# A nanobody against bacterial cytochrome c

A glutamine on a helix of this bacterial cytochrome c sits among nonpolar side chains, offering its amide to a nanobody's framework. All structures and binding outcomes here are computed rather than measured.

The target sequence: MKKVERGRYLVRIAGCNDCHTPGYLLGEGKVPEHLWLTGDKFGWRGPWGTTYASNLRLFVNAMTEDQWVAAARLLKARPPMPWFGLNSMHEEDLRALHQFIRHLGPAGEAAPAYVPPDQEPKPPYALFPSPPKEERK

The starting nanobody: QVQLVESGGGLVQPGGSLRLSCAASGSISSLAAVGWYRQAPGEQRESVASMFPYGLTYYADSVKGRFTISRDNAKNTVALQMNSLKPEDTAVYYCHAADPGYGRVEHYWGQGTQVTVSS

Modelled complex:
């Protein structure tokens, strides 16, 4: 129970809900907990293509706690997911995240697959700005 | 509905090698976690090696550097190459899949294959 409460706290302050919970940002964080972390069909488009926040309720619940810790250490992802934060997180906090997400249980469906830059994604999506061509820095 | 069938177990001397294979009959999502667990007599089943989406792998500390997991999606198979085997590796080895669906994660287990490492 203490780790579940720690995991809940970490999800809030590490920003997992910001992208992985539909409506979280626009709803000013006012999303009921049973709807948290189900992934989103809202795309994040930039030079890397279009990425979607995965359904953590499915992805993390498919792992044991030890498997999750190992995966979080090795994860690399496309923008805007700040995967390097998970790589740096203390092991006890990674375990707390797993316990909280397991407490929530599986829910929802898989997020859409990555769309390469030469393909147009289905709306809605946010388009990341690019630097001007004449000025690289 | 998925069935998992293991093969490749047997008796081997310490320092030897074995290759386990697991064939799936049925459709497993590309988002599934697949891998190998083992259970020695009187012990709990433990994860040995697993493959997750996005190229992620897991190996138990006791097998790192000695075991290699691989997956052939075209043939719907998962393999475990076991090198430098030790008596402590003696166990029943189970193929496992955790396949996410709508609102749940389905778990599939094979029947197990015995690996015995003995001089």
């Amino acid at each position: 129970m203490k780790k579940v409460e720690r995991g809940r706290y970490l999800v809030r302050i590490a920003g997992c809900n910001d992208c992985h919970t539909p409506g979280y940002l626009l709803g000013e964080g006012k999303v009921p907990e049973h709807l948290w972390l189900t992934g989103d069909k809202f795309g994040w488009r930039g030079p890397w293509g279009t990425t979607y926040a995965s359904n953590l309720r499915l992805f993390v619940n498919a792992m044991t706690e030890d498997q999750w810790v190992a995966a979080a250490r090795l994860l690399k992802a496309r923008p805007p997911m700040p995967w390097f934060g998970l790589n740096s997180m203390h092991e006890e906090d990674l375990r707390a995240l797993h316990q909280f997400i397991r407490h929530l249980g599986p829910a929802g469906e898989a997020a859409p697959a990555y769309v390469p830059p030469d393909q147009e994604p289905k709306p809605p999506y946010a388009l990341f700005p690019s630097p001007p061509k004449e000025e690289r820095k | 509905q998925v069935q998992l069938v293991e093969s490749g177990g047997g008796l081997v001397q310490p320092g030897g090698s074995l290759r386990l294979s697991c064939a799936a009959s049925g459709s497993i999502s590309s988002l599934a976690a697949v891998g190998w667990y083992r259970q020695a007599p009187g012990e709990q089943r433990e994860s040995v090696a697993s493959m997750f989406p996005y190229g992620l792998t897991y190996y138990a500390d006791s097998v790192k550097g000695r075991f290699t997991i691989s997956r052939d999606n075209a043939k719907n198979t998962v393999a475990l190459q076991m090198n430098s085997l030790k008596p402590e590796d003696t166990a029943v080895y189970y193929c496992h899949a955790a396949d996410p669906g709508y609102g749940r994660v389905e778990h599939y287990w094979g029947q197990g294959t015995q690996v015995t490492v003995s001089s």

Numbering runs sequentially along each chain, without an antibody scheme. The glutamine is the target's Q67, hydrogen-bonded at the outset to the binder's Y37, S47 and S50. Each variant is compared with its parent sequence, the best design up to that point.

## CDR1 and CDR2 along the helices

Is A33S predicted to strengthen the binder's hold on the target? Yes, greatly. In CDR1, both alanine and serine only graze the target's A62. Serine adds a hydroxyl with little bulk, but the contacts do not explain the gain. This variant becomes the parent sequence.

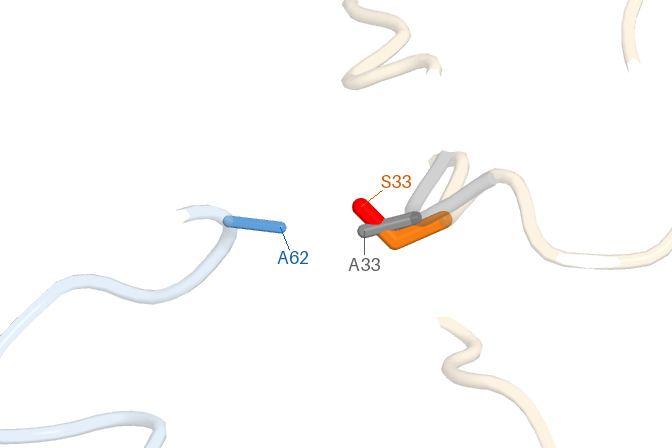
A33S beside the target's A62, with the old side chain gray, the new one orange and target residues blue. These views use one predicted model apiece and draw its polar contacts as dashes; the text goes by what most predictions agree on, which may be fewer bonds.

Weaker or stronger in the model: the binder with F52Y and L56I? Much weaker, with no reliable placement on the target. In the parent's CDR2, F52 rests on the target's M63 and Q67, and L56 on its A71, L74 and L75. An added hydroxyl or a branch nearer the backbone could disturb that fit.

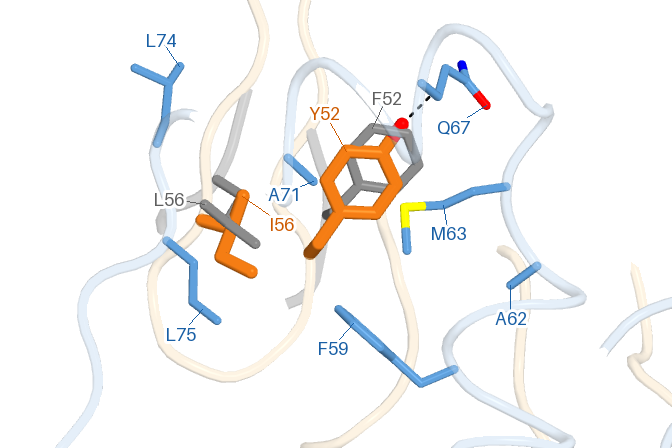
F52Y and L56I with the target's M63, Q67, A71, L74 and L75.

## The acidic loop and the leucine patch

Do Y54V and Y102D improve the predicted fit? No, binding worsens sharply. Shortening CDR2's Y54 loses its contact with the target's F59. In CDR3, Y102 lies against the target's G108 and E109, whereas aspartate brings a negative charge close to that glutamate. Lost packing and repulsion are both plausible causes.

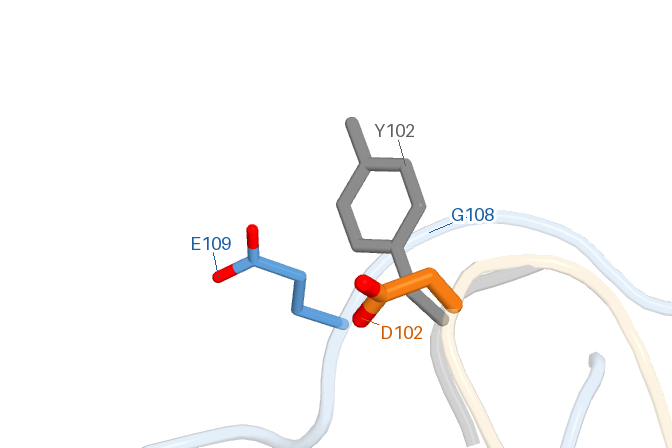
Y102D near the target's G108 and E109.

After Y102R, is the binder expected to attach better? No, about as before. Arginine packs against the target's E109 and forms a salt bridge with it, but gives up tyrosine's contact with G108. The charge pair may only repay that loss and the cost of shedding water, and the parent sequence stays.

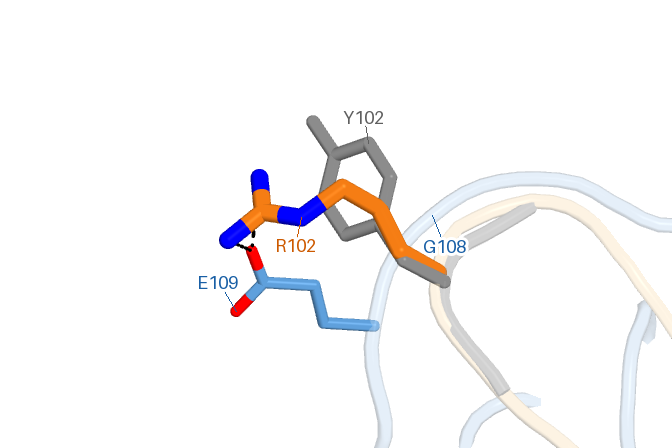
Y102R beside the target's G108 and E109.

True or false: the variant with S50N and L56Y is predicted to bind less tightly than its parent. True, by a wide margin, and its position becomes uncertain. The parent's S50 hydrogen-bonds to the target's Q67, while L56 fits against A71, L74 and L75. Both replacements are larger, so either might crowd the interface.

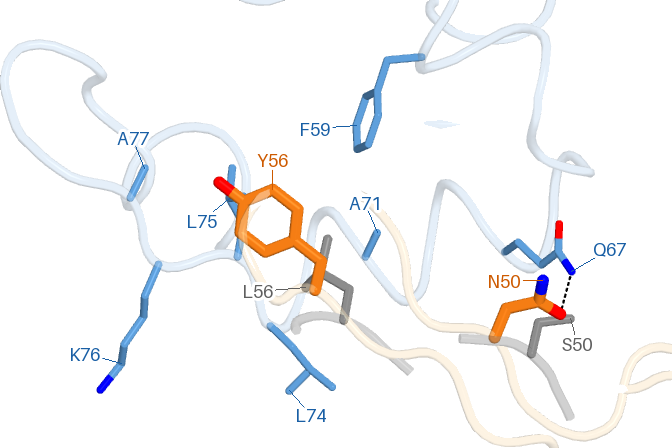
L56Y and S50N with the target's Q67, A71, L74 and L75.

Does L56S strengthen the modelled hold? No, it stays roughly where it is, and the edit is not kept. Serine trades leucine's packing on the target's L74 and L75 for hydrogen bonds to the backbone of A71 and L75, still touching A71. The binder's F52 also reaches A71, while its V105 leaves the target's P106. Polar bonds apparently can substitute for nonpolar contact here.

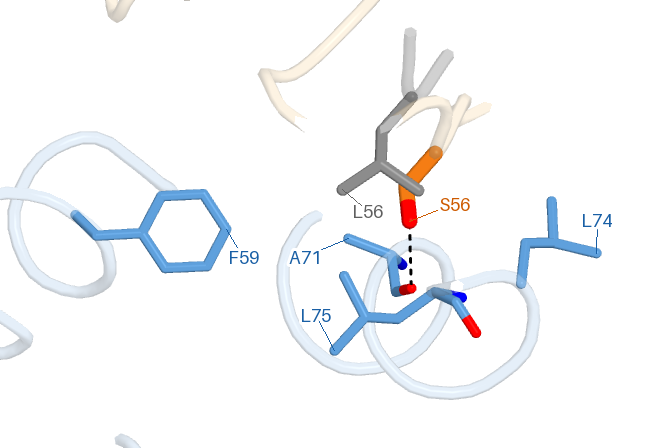
L56S among the target's F59, A71, L74 and L75.

## Across CDR2 and CDR3

Weaker or stronger, by prediction: the binder with Y58I, R104S and V105I? Weaker. At binder position 58, isoleucine exchanges tyrosine's contact with the target's Q67 for A71, keeping A70. In CDR3, position 104 still skims the target's L58 and P106, and I105 keeps valine's partners: L58, N61, A62 and P106. The binder's L56 gains the target's F59, while A98 loses A62. Losing the ring against Q67 may matter, though no edit is isolated.

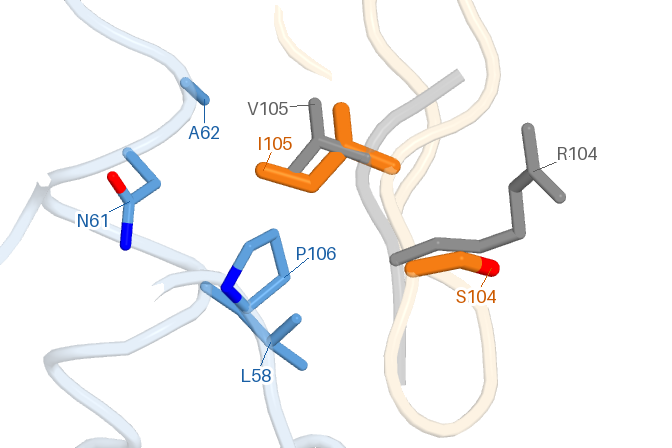
V105I and R104S near the target's L58, N61, A62 and P106.

Do V34I and Y102S improve the computed fit? Yes, binding improves, and both enter the parent sequence. CDR1's position 34 has no lasting target contact before or after. S102 replaces tyrosine's packing on the target's G108 and E109 with a hydrogen bond to E109, while the binder's A98 loses the target's A62. A small hydroxyl suits a carboxylate, but the gain belongs to the pair.

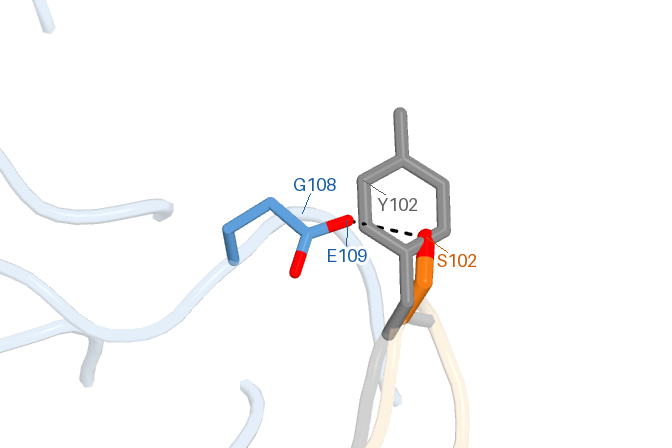
Y102S beside the target's G108 and E109.

With S33L and L56V, is the binder expected to attach better? No, far less well, and no dependable arrangement emerges. Leucine adds bulk where serine just brushes the target's A62. Valine has less reach than leucine toward the target's A71, L74 and L75, and lacks the hydroxyl that serine offers there. Either could be responsible.

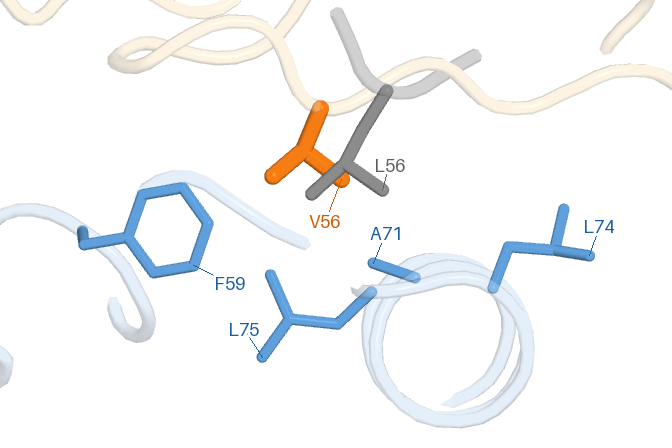
L56V facing the target's F59, A71, L74 and L75.

True or false: Y58F with V105L loosens predicted binding. False; it is roughly equal, so the parent sequence stands. Phenylalanine keeps the ring against the target's Q67 and A70 but loses D66. L105 retains the target's N61, A62 and P106 but not L58, while the binder's L56 gains F59. Tyrosine's hydroxyl seems dispensable in this combination.

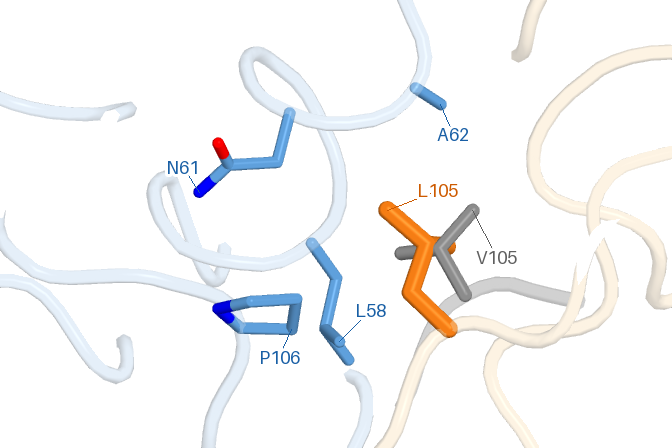
V105L with the target's L58, N61, A62 and P106.

Do L56G, Y58N and R104G strengthen the modelled hold? No, it weakens greatly, leaving no trustworthy binding position. The edits remove the leucine against the target's A71, L74 and L75, the ring against D66, Q67 and A70, and the arginine near L58 and P106. The glycines may also make both loops more flexible.

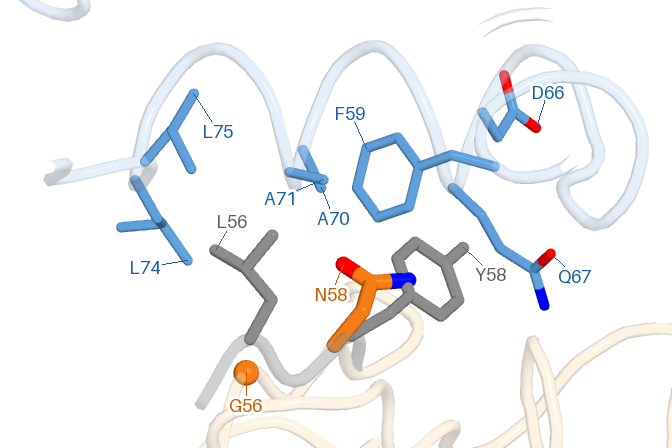
Y58N and L56G laid onto the parent's pose, near the target's D66, Q67, A70, A71, L74 and L75.

## Around the target's F59 and Q67

Weaker or stronger in the model: the binder with S33Y and P53E? Much weaker. Y33 packs against the target's F59 and A62, where serine only grazes A62. In CDR2, glutamate scarcely reaches the F59 ring on which proline rests. The tyrosine may be intruding on that space.

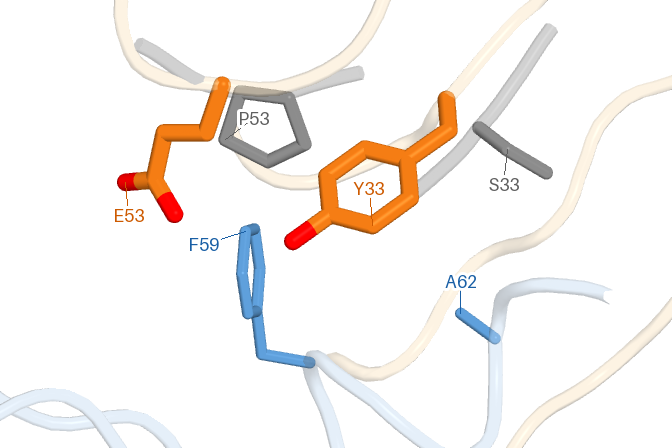
S33Y and P53E beside the target's F59 and A62.

Does Y58H improve the predicted fit? No, binding worsens considerably. Histidine keeps the target's Q67 but loses D66 and A70. The binder's Y37 and S50 also lose their hydrogen bonds to Q67, and V105 loses the target's N61. A smaller, more polar ring seems to support the surrounding contacts poorly.

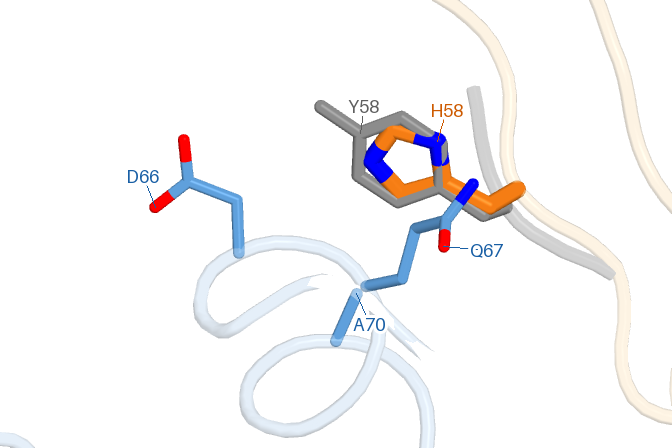
Y58H against the target's D66, Q67 and A70.

After P53V, is the binder expected to attach better? No, far less well. Valine and proline both pack against the target's F59, so the contacts leave the loss unexplained. Valine's branching close to the backbone might suit this CDR2 turn badly.

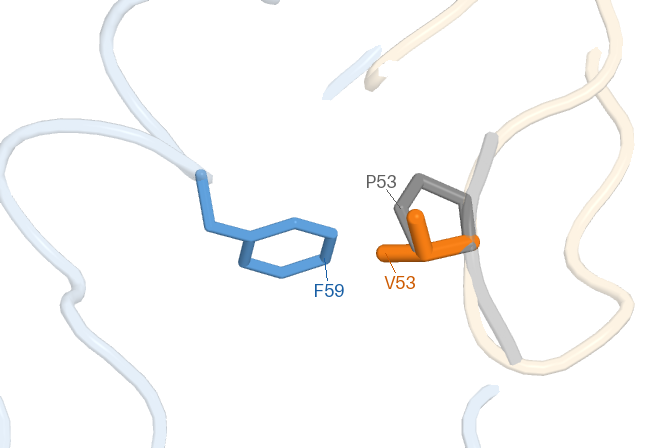
P53V beside the target's F59.

True or false: S33Y alone is predicted to bind less tightly than the parent. True, and markedly so, with no convincing placement. Serine only just meets the target's A62, and a large ring probably lacks room there. This edit alone could account for the earlier result with P53E.

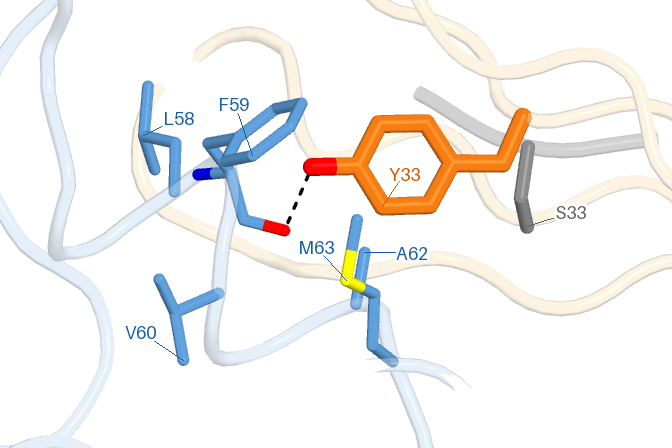
S33Y near the target's L58, F59, V60, A62 and M63.

## CDR3 between helix and loop

Does R104G strengthen the computed hold? No, it becomes much weaker. Either residue only skims the target's L58 and P106, but the binder's neighboring V105 loses the target's N61. Direct contacts explain little; arginine may help maintain a loop shape that glycine relaxes.

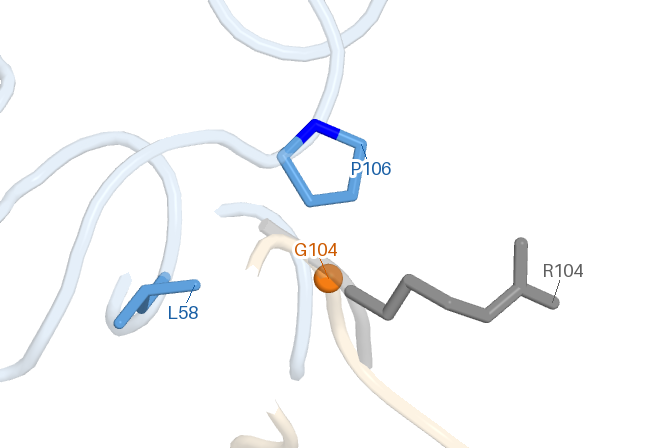
R104G near the target's L58 and P106.

Weaker or stronger, by prediction: the binder with P53E, P100Y and S102T? Stronger, and all three edits are carried forward. E53 packs on the target's F59 as proline does, presumably through its methylene groups. Y100 keeps proline's contact with the target's L58 and adds F59. T102 loses serine's hydrogen bond to the target's E109, only brushing it and G108, and the binder's V105 leaves P106. The added aromatic packing is a plausible benefit, but no edit is tested alone.

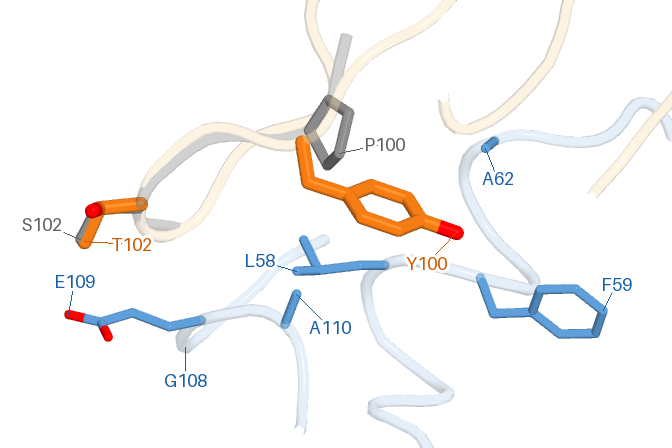
P100Y and S102T with the target's L58, F59, G108 and E109.

Does T102L improve the modelled fit? No, binding is essentially unchanged, and threonine stays. Threonine lightly touches the target's G108 and E109, and leucine only G108. Neither engages this loop closely, which may explain the tolerance.

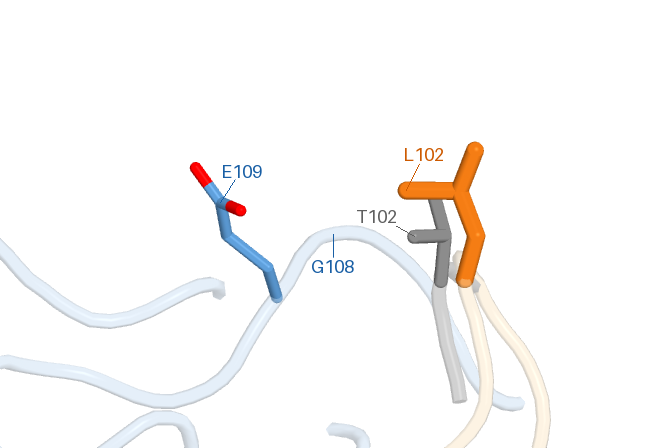
T102L beside the target's G108 and E109.

## The whole interface

The best design carries A33S, V34I, P53E, P100Y and Y102T relative to the start. It is predicted to bind far better, with a confidently modelled interface.

Its sequence: QVQLVESGGGLVQPGGSLRLSCAASGSISSLASIGWYRQAPGEQRESVASMFEYGLTYYADSVKGRFTISRDNAKNTVALQMNSLKPEDTAVYYCHAADYGTGRVEHYWGQGTQVTVSS

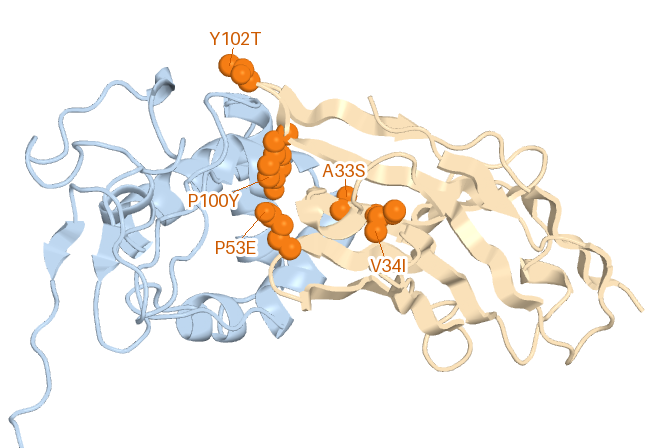
The final complex, with the target pale blue, the binder pale orange and side chains differing from the start as orange spheres.

What does this target want from a binder? Around its Q67, the predictions favor hydrogen bonds from the binder's Y37 and S47, flanked by aromatic rings at 52 and 58. Phenylalanine appears acceptable at 58, whereas histidine does not. For the target's A71, L74 and L75, binder position 56 can supply either leucine's packing or serine's hydrogen bonds.

The target's L58 and F59 are covered by the binder's E53, Y54 and Y100, with aliphatic V105 spanning L58, N61 and A62. The binder's G103 pairs backbone to backbone with the target's G108. Beside it, position 102 tolerates varied side chains, though a negative charge near the target's E109 is suspect.

The predictions also favor a small serine at binder position 33 and keeping arginine at 104, although both scarcely touch the target. They argue against bulk at 33, valine at 53 and glycine at 104.